Engineer: The target is a GNAT family N-acetyltransferase from Kineosporia.

Target sequence: MELIVTSSVEDNDGEFWALYQDAFQNLRHQAVQRHLMYDTEFKEVMLDERVTKYMVRDAQTGRLVALSTMTNDLHAVPLVSPEYFQHQYPELYAQQRIWYIGFLAVAPDYQGSPAASQLIERMCADVNAADGMFVVDICEHRSRRMFAIGIERMAAQHLPNLKRKRLDAQVFWGYEFPDATAA

Starting minibinder: SDDEEERYASMSDDDFWDVLMDYLRELIDNDDDDTGFQLTLVSIFLYNLGNDEQRRQFQRVLDDYRAR

Co-folded model of the target and the binder:
């Protein structure tokens, strides 16, 4: 496995987009809030030098098998309020020590491998080097609390004295009229 | 839901790993097109949080699923 960290990627062959799609198939209909990017948004993120790309390639074939993104410039994150972090964590914000993790994708046939471990270790090391914090956005799904604890336990392997804090939540309410033909 | 988060956080490493494995089996048993994101994340957790025996168990479950 070969770990590569870079600031900008031109996805000329579409291999990055294909990995993203393969890893996150069909998530789009599981949540009210859209958490998956359209192809145009994905391409913009890959080119955006404010967003660091962490990738793993199979050393024998050169195949892209894992990809993640992280940024400490919160203005690069659509629909996240930098002003919230400026207010809640003024010192960390002013020093650009707050990282937003965009996604972590692993090729389906590599899910039983250490591919993601290399990305997680390096991302944790980068945050730790700055004595910073990281933020993730987890889909409102019945698994979300299990996953928040999973992330904490994995990160704690690399970041001693890690503390988890729930920052915010959004709830959608629907109001339905009975189907007259079903009555 | 606040209690659920604390319950997961207070589990032993082995108990939490078993919760993740039960969820993986549920995802596989449901056999629907919506498992991609959950399968990716739970697999990452199972591999990274598991000991050698747990990883072997996890790999057997994945191999059986892939063979379907």
């Amino acid at each position: 496995m070969e770990l590569i960290v870079t600031s900008s990627v031109e996805d000329n062959d579409g291999e990055f987009w294909a990995l993203y799609q393969d890893a996150f198939q069909n998530l789009r209909h599981q949540a009210v809030q859209r958490h998956l990017m359209y192809d145009t948004e994905f391409k913009e993120v890959m080119l955006d030098e404010r967003v660091t790309k962490y990738m793993v390639r199979d050393a024998q074939t050169g195949r892209l098998v894992a990809l993640s993104t992280m940024t400490n410039d919160l203005h690069a994150v659509p629909l996240v309020s930098p002003e919230y972090f400026q207010h809640q964590y003024p010192e960390l914000y002013a020093q650009q020590r707050i990282w937003y993790i965009g996604f972590l994708a692993v090729a389906p046939d590599y899910q039983g491998s250490p591919a993601a471990s290399q990305l997680i270790e390096r991302m944790c090391a980068d945050v730790n080097a700055a004595d910073g914090m990281f933020v993730v956005d987890i889909c409102e799904h019945r698994s979300r609390r299990m996953f928040a604890i999973g992330i904490e336990r994995m990160a704690a392997q690399h970041l001693p004295n890690l503390k988890r804090k729930r920052l915010d939540a959004q709830v959608f309410w629907g109001y339905e009229f009975p189907d007259a033909t079903a009555a | 839901s606040d209690d659920e988060e604390e319950r997961y956080a207070s589990m032993s490493d082995d108990d939490f790993w078993d919760v993740l494995m039960d969820y993986l089996r549920e995802l596989i048993d449901n056999d629907d097109d919506d498992t991609g994101f959950q399968l990716t994340l739970v697999s990452i957790f199972l591999y990274n949080l598991g000991n050698d025996e747990q990883r072997r168990q996890f790999q057997r479950v994945l191999d059986d699923y892939r063979a379907r």

Analyst: Every structure and every gain, loss or tie discussed here is computed rather than measured.

Engineer: Is the Q38E, T40S, L41M variant a predicted improvement over the starting binder?

Analyst: Yes, an improvement. In binder helix 3, E38 trades a hydrogen bond to target Q30 for one to S143. S40 keeps its bond to target Q111 but loses the A23 backbone, and M41 rests on target F147 as leucine does. No mutation can be credited alone, and all three carry forward as the running best.

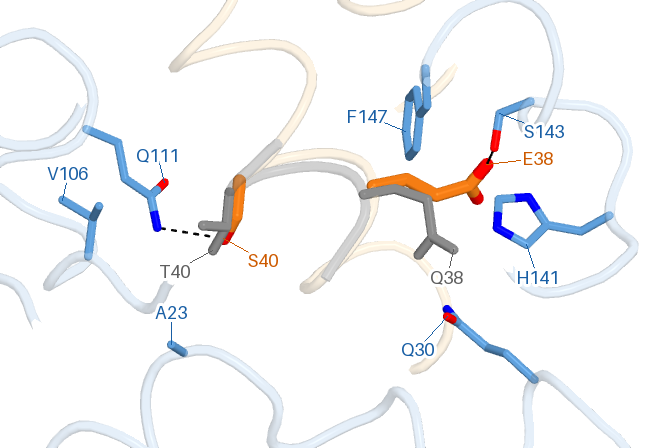
Q38E and T40S near target Q30, Q111, S143 and F147, with old side chains gray, new ones orange and target residues blue. Here and below, any dashes link polar atoms that lie close in one sampled model; a bond that most other predictions lack is treated as absent in the text.

Engineer: If we introduced F16I, L20H and S43V, should we expect the binder to improve?

Analyst: No, expect a steep decline. In helix 2, F16 covers target M146, I149, G150 and R153, while isoleucine reaches only I149 and R153. H20 replaces packing against target M146 with a bond to its backbone. V43 leans more on target Q111, but the lost hydrophobic cover probably matters more.

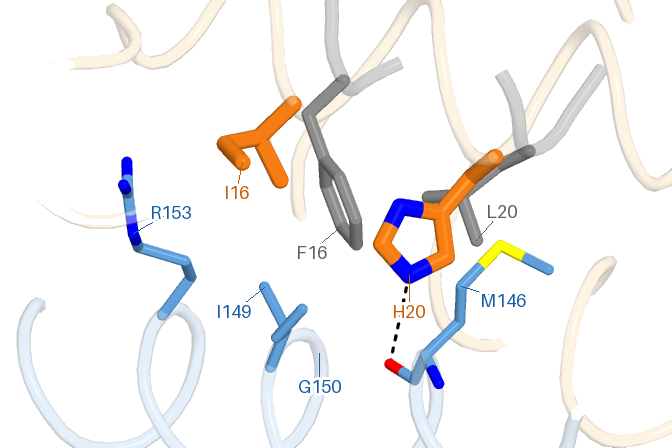
F16I and L20H beside target M146, I149, G150 and R153.

Engineer: True or false: relative to the running best, S1G with Y8P would favor predicted binding.

Analyst: False; it would strongly disfavor it. The binder's first residue loses its backbone bond to target R145. Proline gives up Y8's hold on target R145, M146, I149 and R153, and the pose shifts. It may also distort helix 1, since it cannot donate a backbone hydrogen bond.

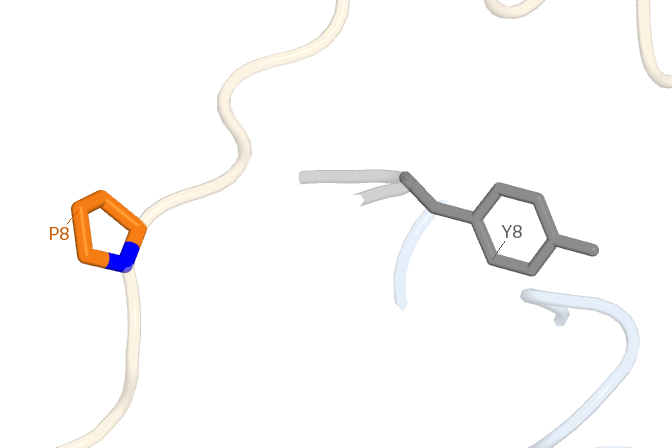
Y8P, with the old binder laid onto the new pose and no target residue close enough to draw.

Engineer: True or false: with E26V, Y47R and Q59M, the modelled binder no longer binds as well as the running best.

Analyst: True, it is predicted to bind far less well. V26 loses the salt bridge to target R142. Y47 lies along the target's G112, S113 and P114 loop, whereas arginine touches only G112, as does M59. Losing either the charge pair or the flat ring could be responsible.

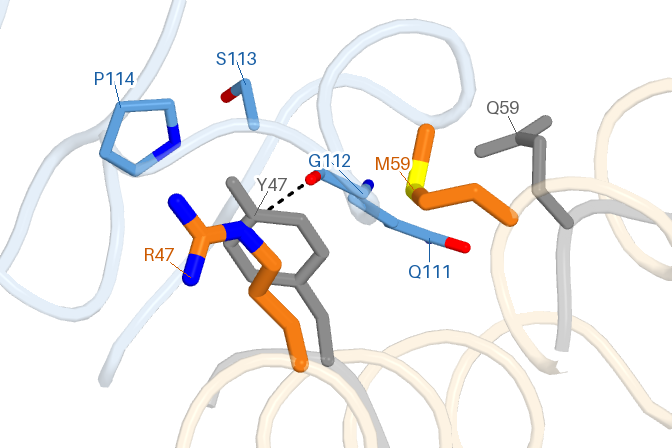
Y47R and Q59M by target Q111, G112, S113 and P114.

Engineer: Would swapping the running best for the A9I, F45H variant improve our hit?

Analyst: No, a large predicted setback. I9 gains packing on target I149 and E152, but H45 abandons the patch that F45 covers, target F147, G150, I151 and M154, and the pose moves. A polar ring likely suits that greasy surface poorly.

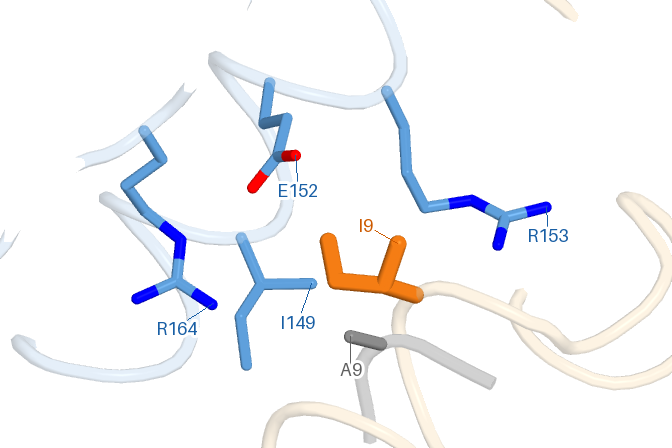
A9I near target I149, E152, R153 and R164.

Engineer: Is the F16I, D34E variant a predicted improvement over the running best?

Analyst: No, it's a big step backward. I16 again misses target M146 and G150. In the loop before helix 3, E34 still touches target Q30 but loses D34's hydrogen bonds to it and H29. Either change could contribute.

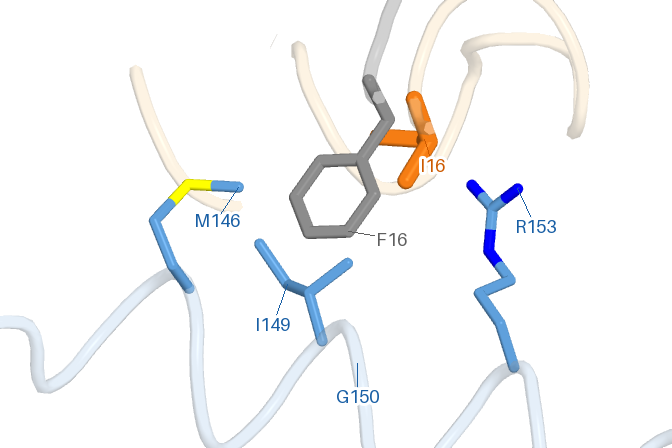
F16I facing target M146, I149, G150 and R153.

Engineer: If we introduced F37E, S40H and I44L, should we expect improvement?

Analyst: No, expect no meaningful change. E37 keeps target L27 but drops F24 and F147. H40 picks up target F24, A105 and V106, perhaps compensating. L44 stays on target M154 and trades V106 and A116 for I120. The running best stands.

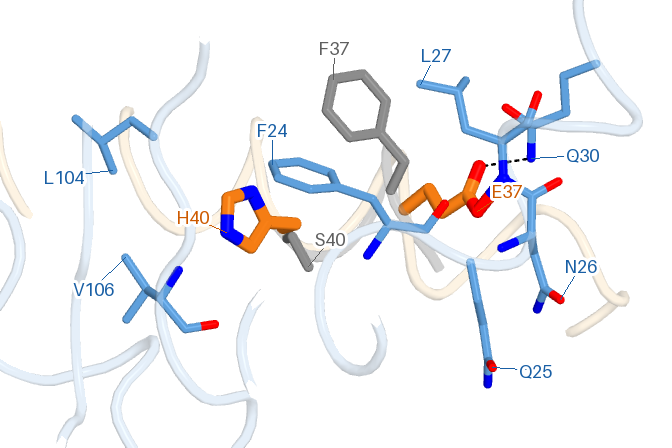
S40H and F37E near target F24, L27, Q30 and V106.

Engineer: True or false: Y8K, A9G and L39N would favor predicted binding.

Analyst: False; they would sharply disfavor it. K8 loses packing on target R145 and I149, and the pose shifts, although G9 bonds to target R153 through its backbone and N39 bonds to target A23. Lysine may be unwelcome among the target's arginines, and glycine may loosen helix 1.

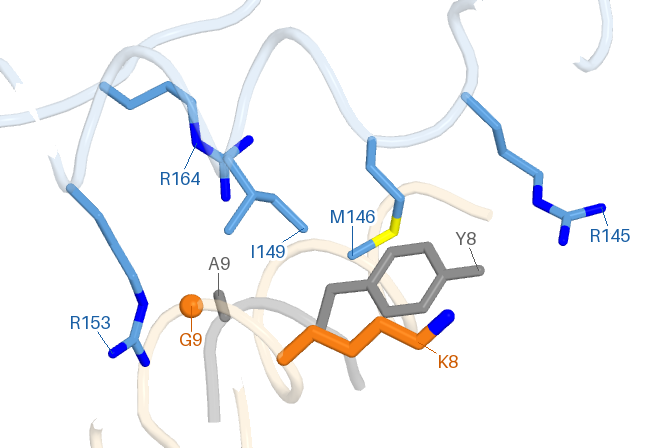
Y8K and A9G near target R145, M146, I149 and R153.

Engineer: True or false: with E5R and D34E, the binder is expected to bind less well than the running best.

Analyst: True, the model has it binding less well. R5 exchanges a salt bridge with target R164 for one with E140, placing a positive charge near the target's arginines. E34 loses the bond to target H29. The pair leaves their separate effects unresolved.

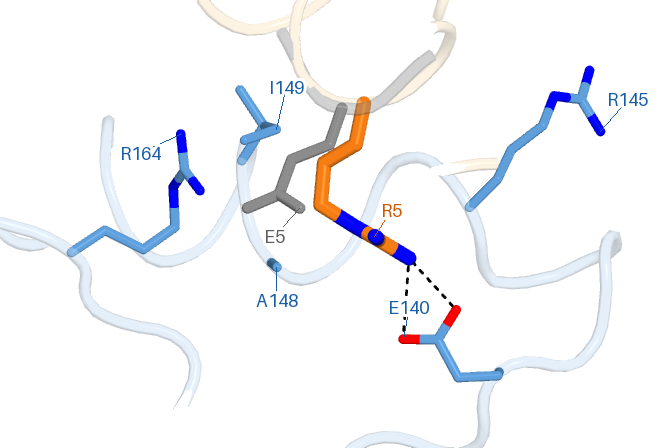
E5R among target E140, R145, I149 and R164.

Engineer: Would swapping in the Y8I, I44V variant improve our hit?

Analyst: No, it's a lateral change in the predictions. I8 keeps target I149 and the backbone bond to R153, though it leaves R145 and M146. V44 loses target V106 but holds A116 and M154. Smaller hydrophobic residues seem tolerable at both positions, and neither carries forward.

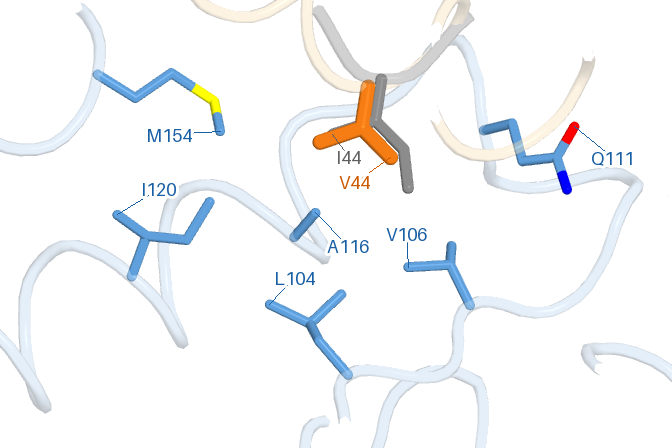
I44V near target V106, A116, I120 and M154.

Engineer: Is the F37A, Q59N variant a predicted improvement?

Analyst: Yes, an improvement. A37 keeps only target L27, releasing F24 and F147. In helix 4, N59 bonds to the backbone of target G112, which glutamine only grazes. Binder Y23 also settles onto target F147, and binder E38 bonds to target H141. The new bond or the freed space might explain the gain. Both mutations join the running best.

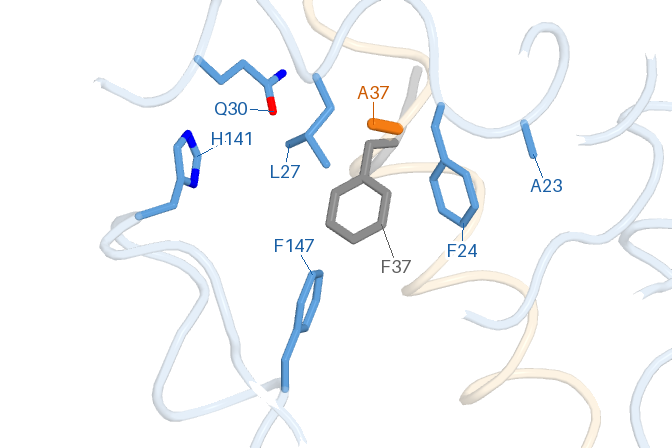
F37A near target F24, L27, H141 and F147.

Engineer: If we introduced N30E and D34E, should we expect improvement?

Analyst: No, expect a severe decline. In the running best, binder N30 has no stable target partner and binder D34 sits against target Q30. The variant has no reliable predicted placement, so contacts cannot explain the drop.

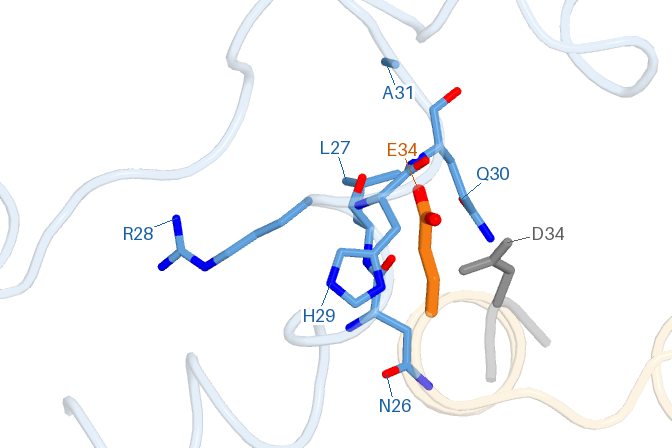
D34E near target H29 and Q30, with the variant laid onto the earlier design's pose.

Engineer: True or false: D34E, V42L and I44V would favor predicted binding.

Analyst: False; they would heavily disfavor it. E34 loses its backbone bond to target Q30, L42 stays on target F147, and V44 again leaves target V106. Those modest changes hardly explain the size of the fall. D34E is a suspect, since every variant carrying it declines, though it never appears alone.

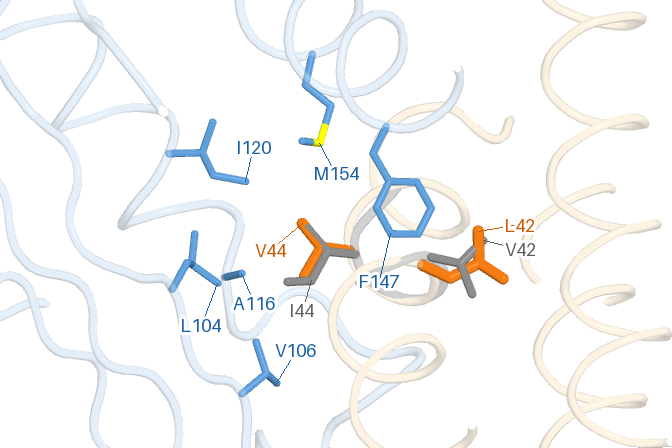
I44V and V42L near target V106, A116, F147 and M154.

Engineer: True or false: with A9M, E38R and F45Y, predicted binding falls below the running best.

Analyst: True, far below. M9 exchanges a backbone bond to target R153 for packing on I149. R38 leaves target H141, S143 and F147 for a bond to Q30. Y45 keeps the phenylalanine's contacts and adds a bond to target F147's backbone. Losing E38's network is a plausible cause, though burying a hydroxyl could cost too.

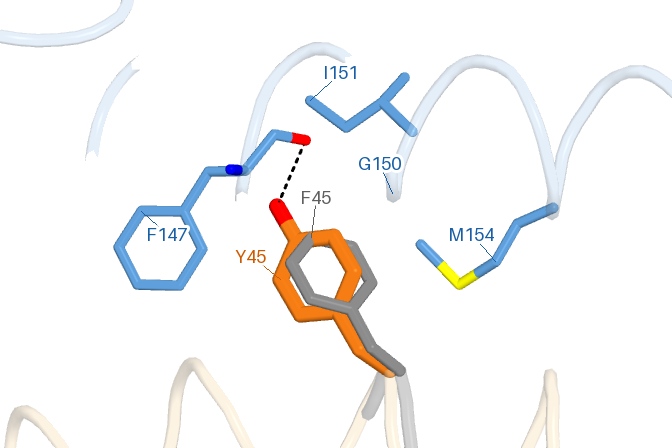
F45Y against target F147, G150, I151 and M154.

Engineer: Would swapping in the N30E, I44V variant improve our hit?

Analyst: No, the predicted change is lateral. E30 gains a salt bridge to target R142, while V44 loses target V106 and binder E5 loses its bridge to target R164. N30E is tolerated here, which adds to the suspicion about its earlier partner, D34E. The running best stays.

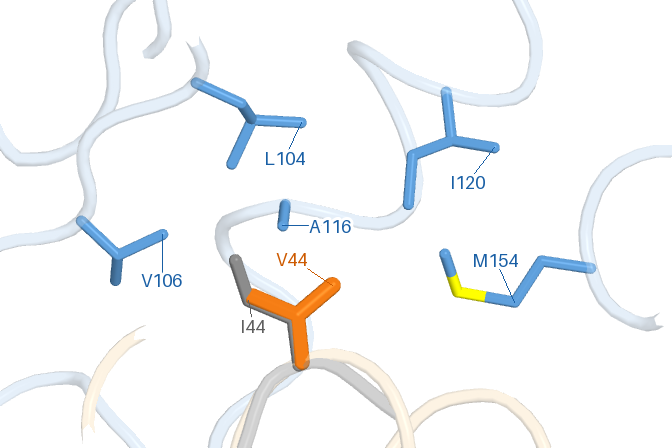
I44V beside target V106, A116 and M154.

Engineer: Is the E5L, A9E, F16L variant a predicted improvement?

Analyst: No, it's a long step backward. L5 loses the salt bridge to target R164, though E9 supplies another. L16 touches only target R153, leaving M146, I149 and G150. As with isoleucine, an aliphatic side chain seems unable to replace the ring's reach.

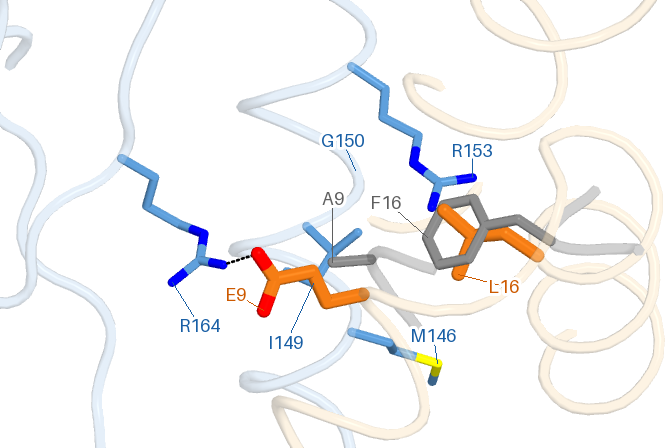
F16L and A9E near target M146, I149, R153 and R164.

Engineer: If we introduced G36L, E38K and M41F, should we expect improvement?

Analyst: No, expect a large decline. L36 only brushes target Q25, and F41 stays on target F147. Like arginine before it, K38 forfeits the bonds to target H141 and S143 and contacts Q30 instead. That suggests a long, positive side chain fits poorly here, though neither substitution is isolated.

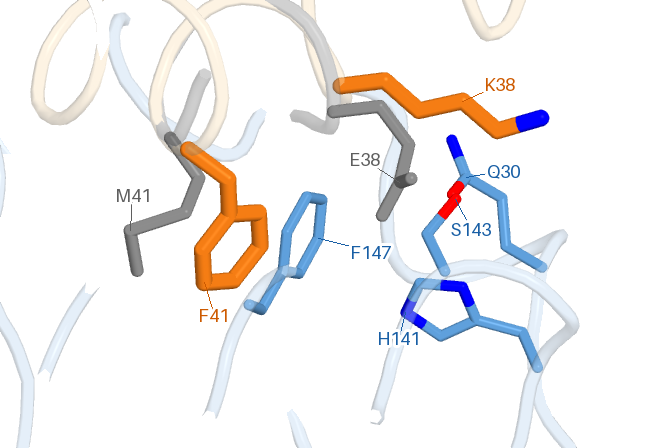
E38K and M41F near target Q30, H141, S143 and F147.

Engineer: Which design comes out best overall?

Analyst: The one combining F37A, Q38E, T40S, L41M and Q59N. It is predicted to bind better than the start, with a confidently modelled interface.

Final sequence: SDDEEERYASMSDDDFWDVLMDYLRELIDNDDDDTGAELSMVSIFLYNLGNDEQRRQFNRVLDDYRAR

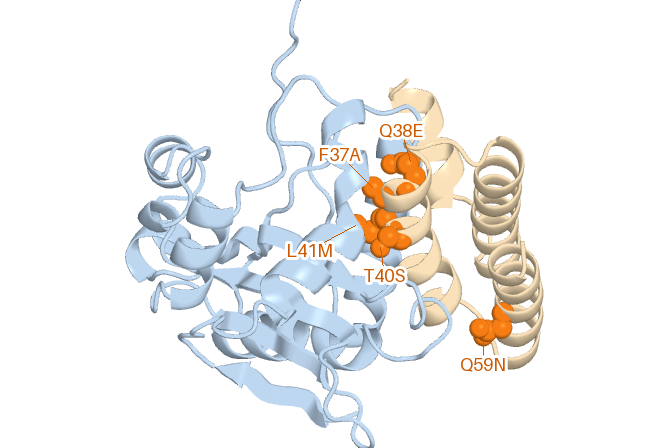
The whole final complex, with the target pale blue, the binder pale orange and side chains that differ from the start as orange spheres.

Engineer: What does this target want from a binder?

Analyst: The predictions favor hydrophobic cover along the target helix from M146 to M154, with phenylalanine at binder positions 16 and 45, supported by L20, Y23 and M41. Binder positions 8 and 44 appear to accept smaller hydrophobic residues, and 37 needs no ring.

Around that core, they favor binder acids E5, D13 and E26 facing target R164, R153 and R142, and binder E38 bonding to target H141 and S143. Binder Y47 and N59 hold the target loop around G112, and binder D34 sits at target Q30.

Because the mutations come in groups, the cautions are inferences. The predictions argue against aliphatic residues at binder position 16, polar rings at 45, positive charges at 5, 8 or 38, proline in helix 1, and lengthening D34 to glutamate.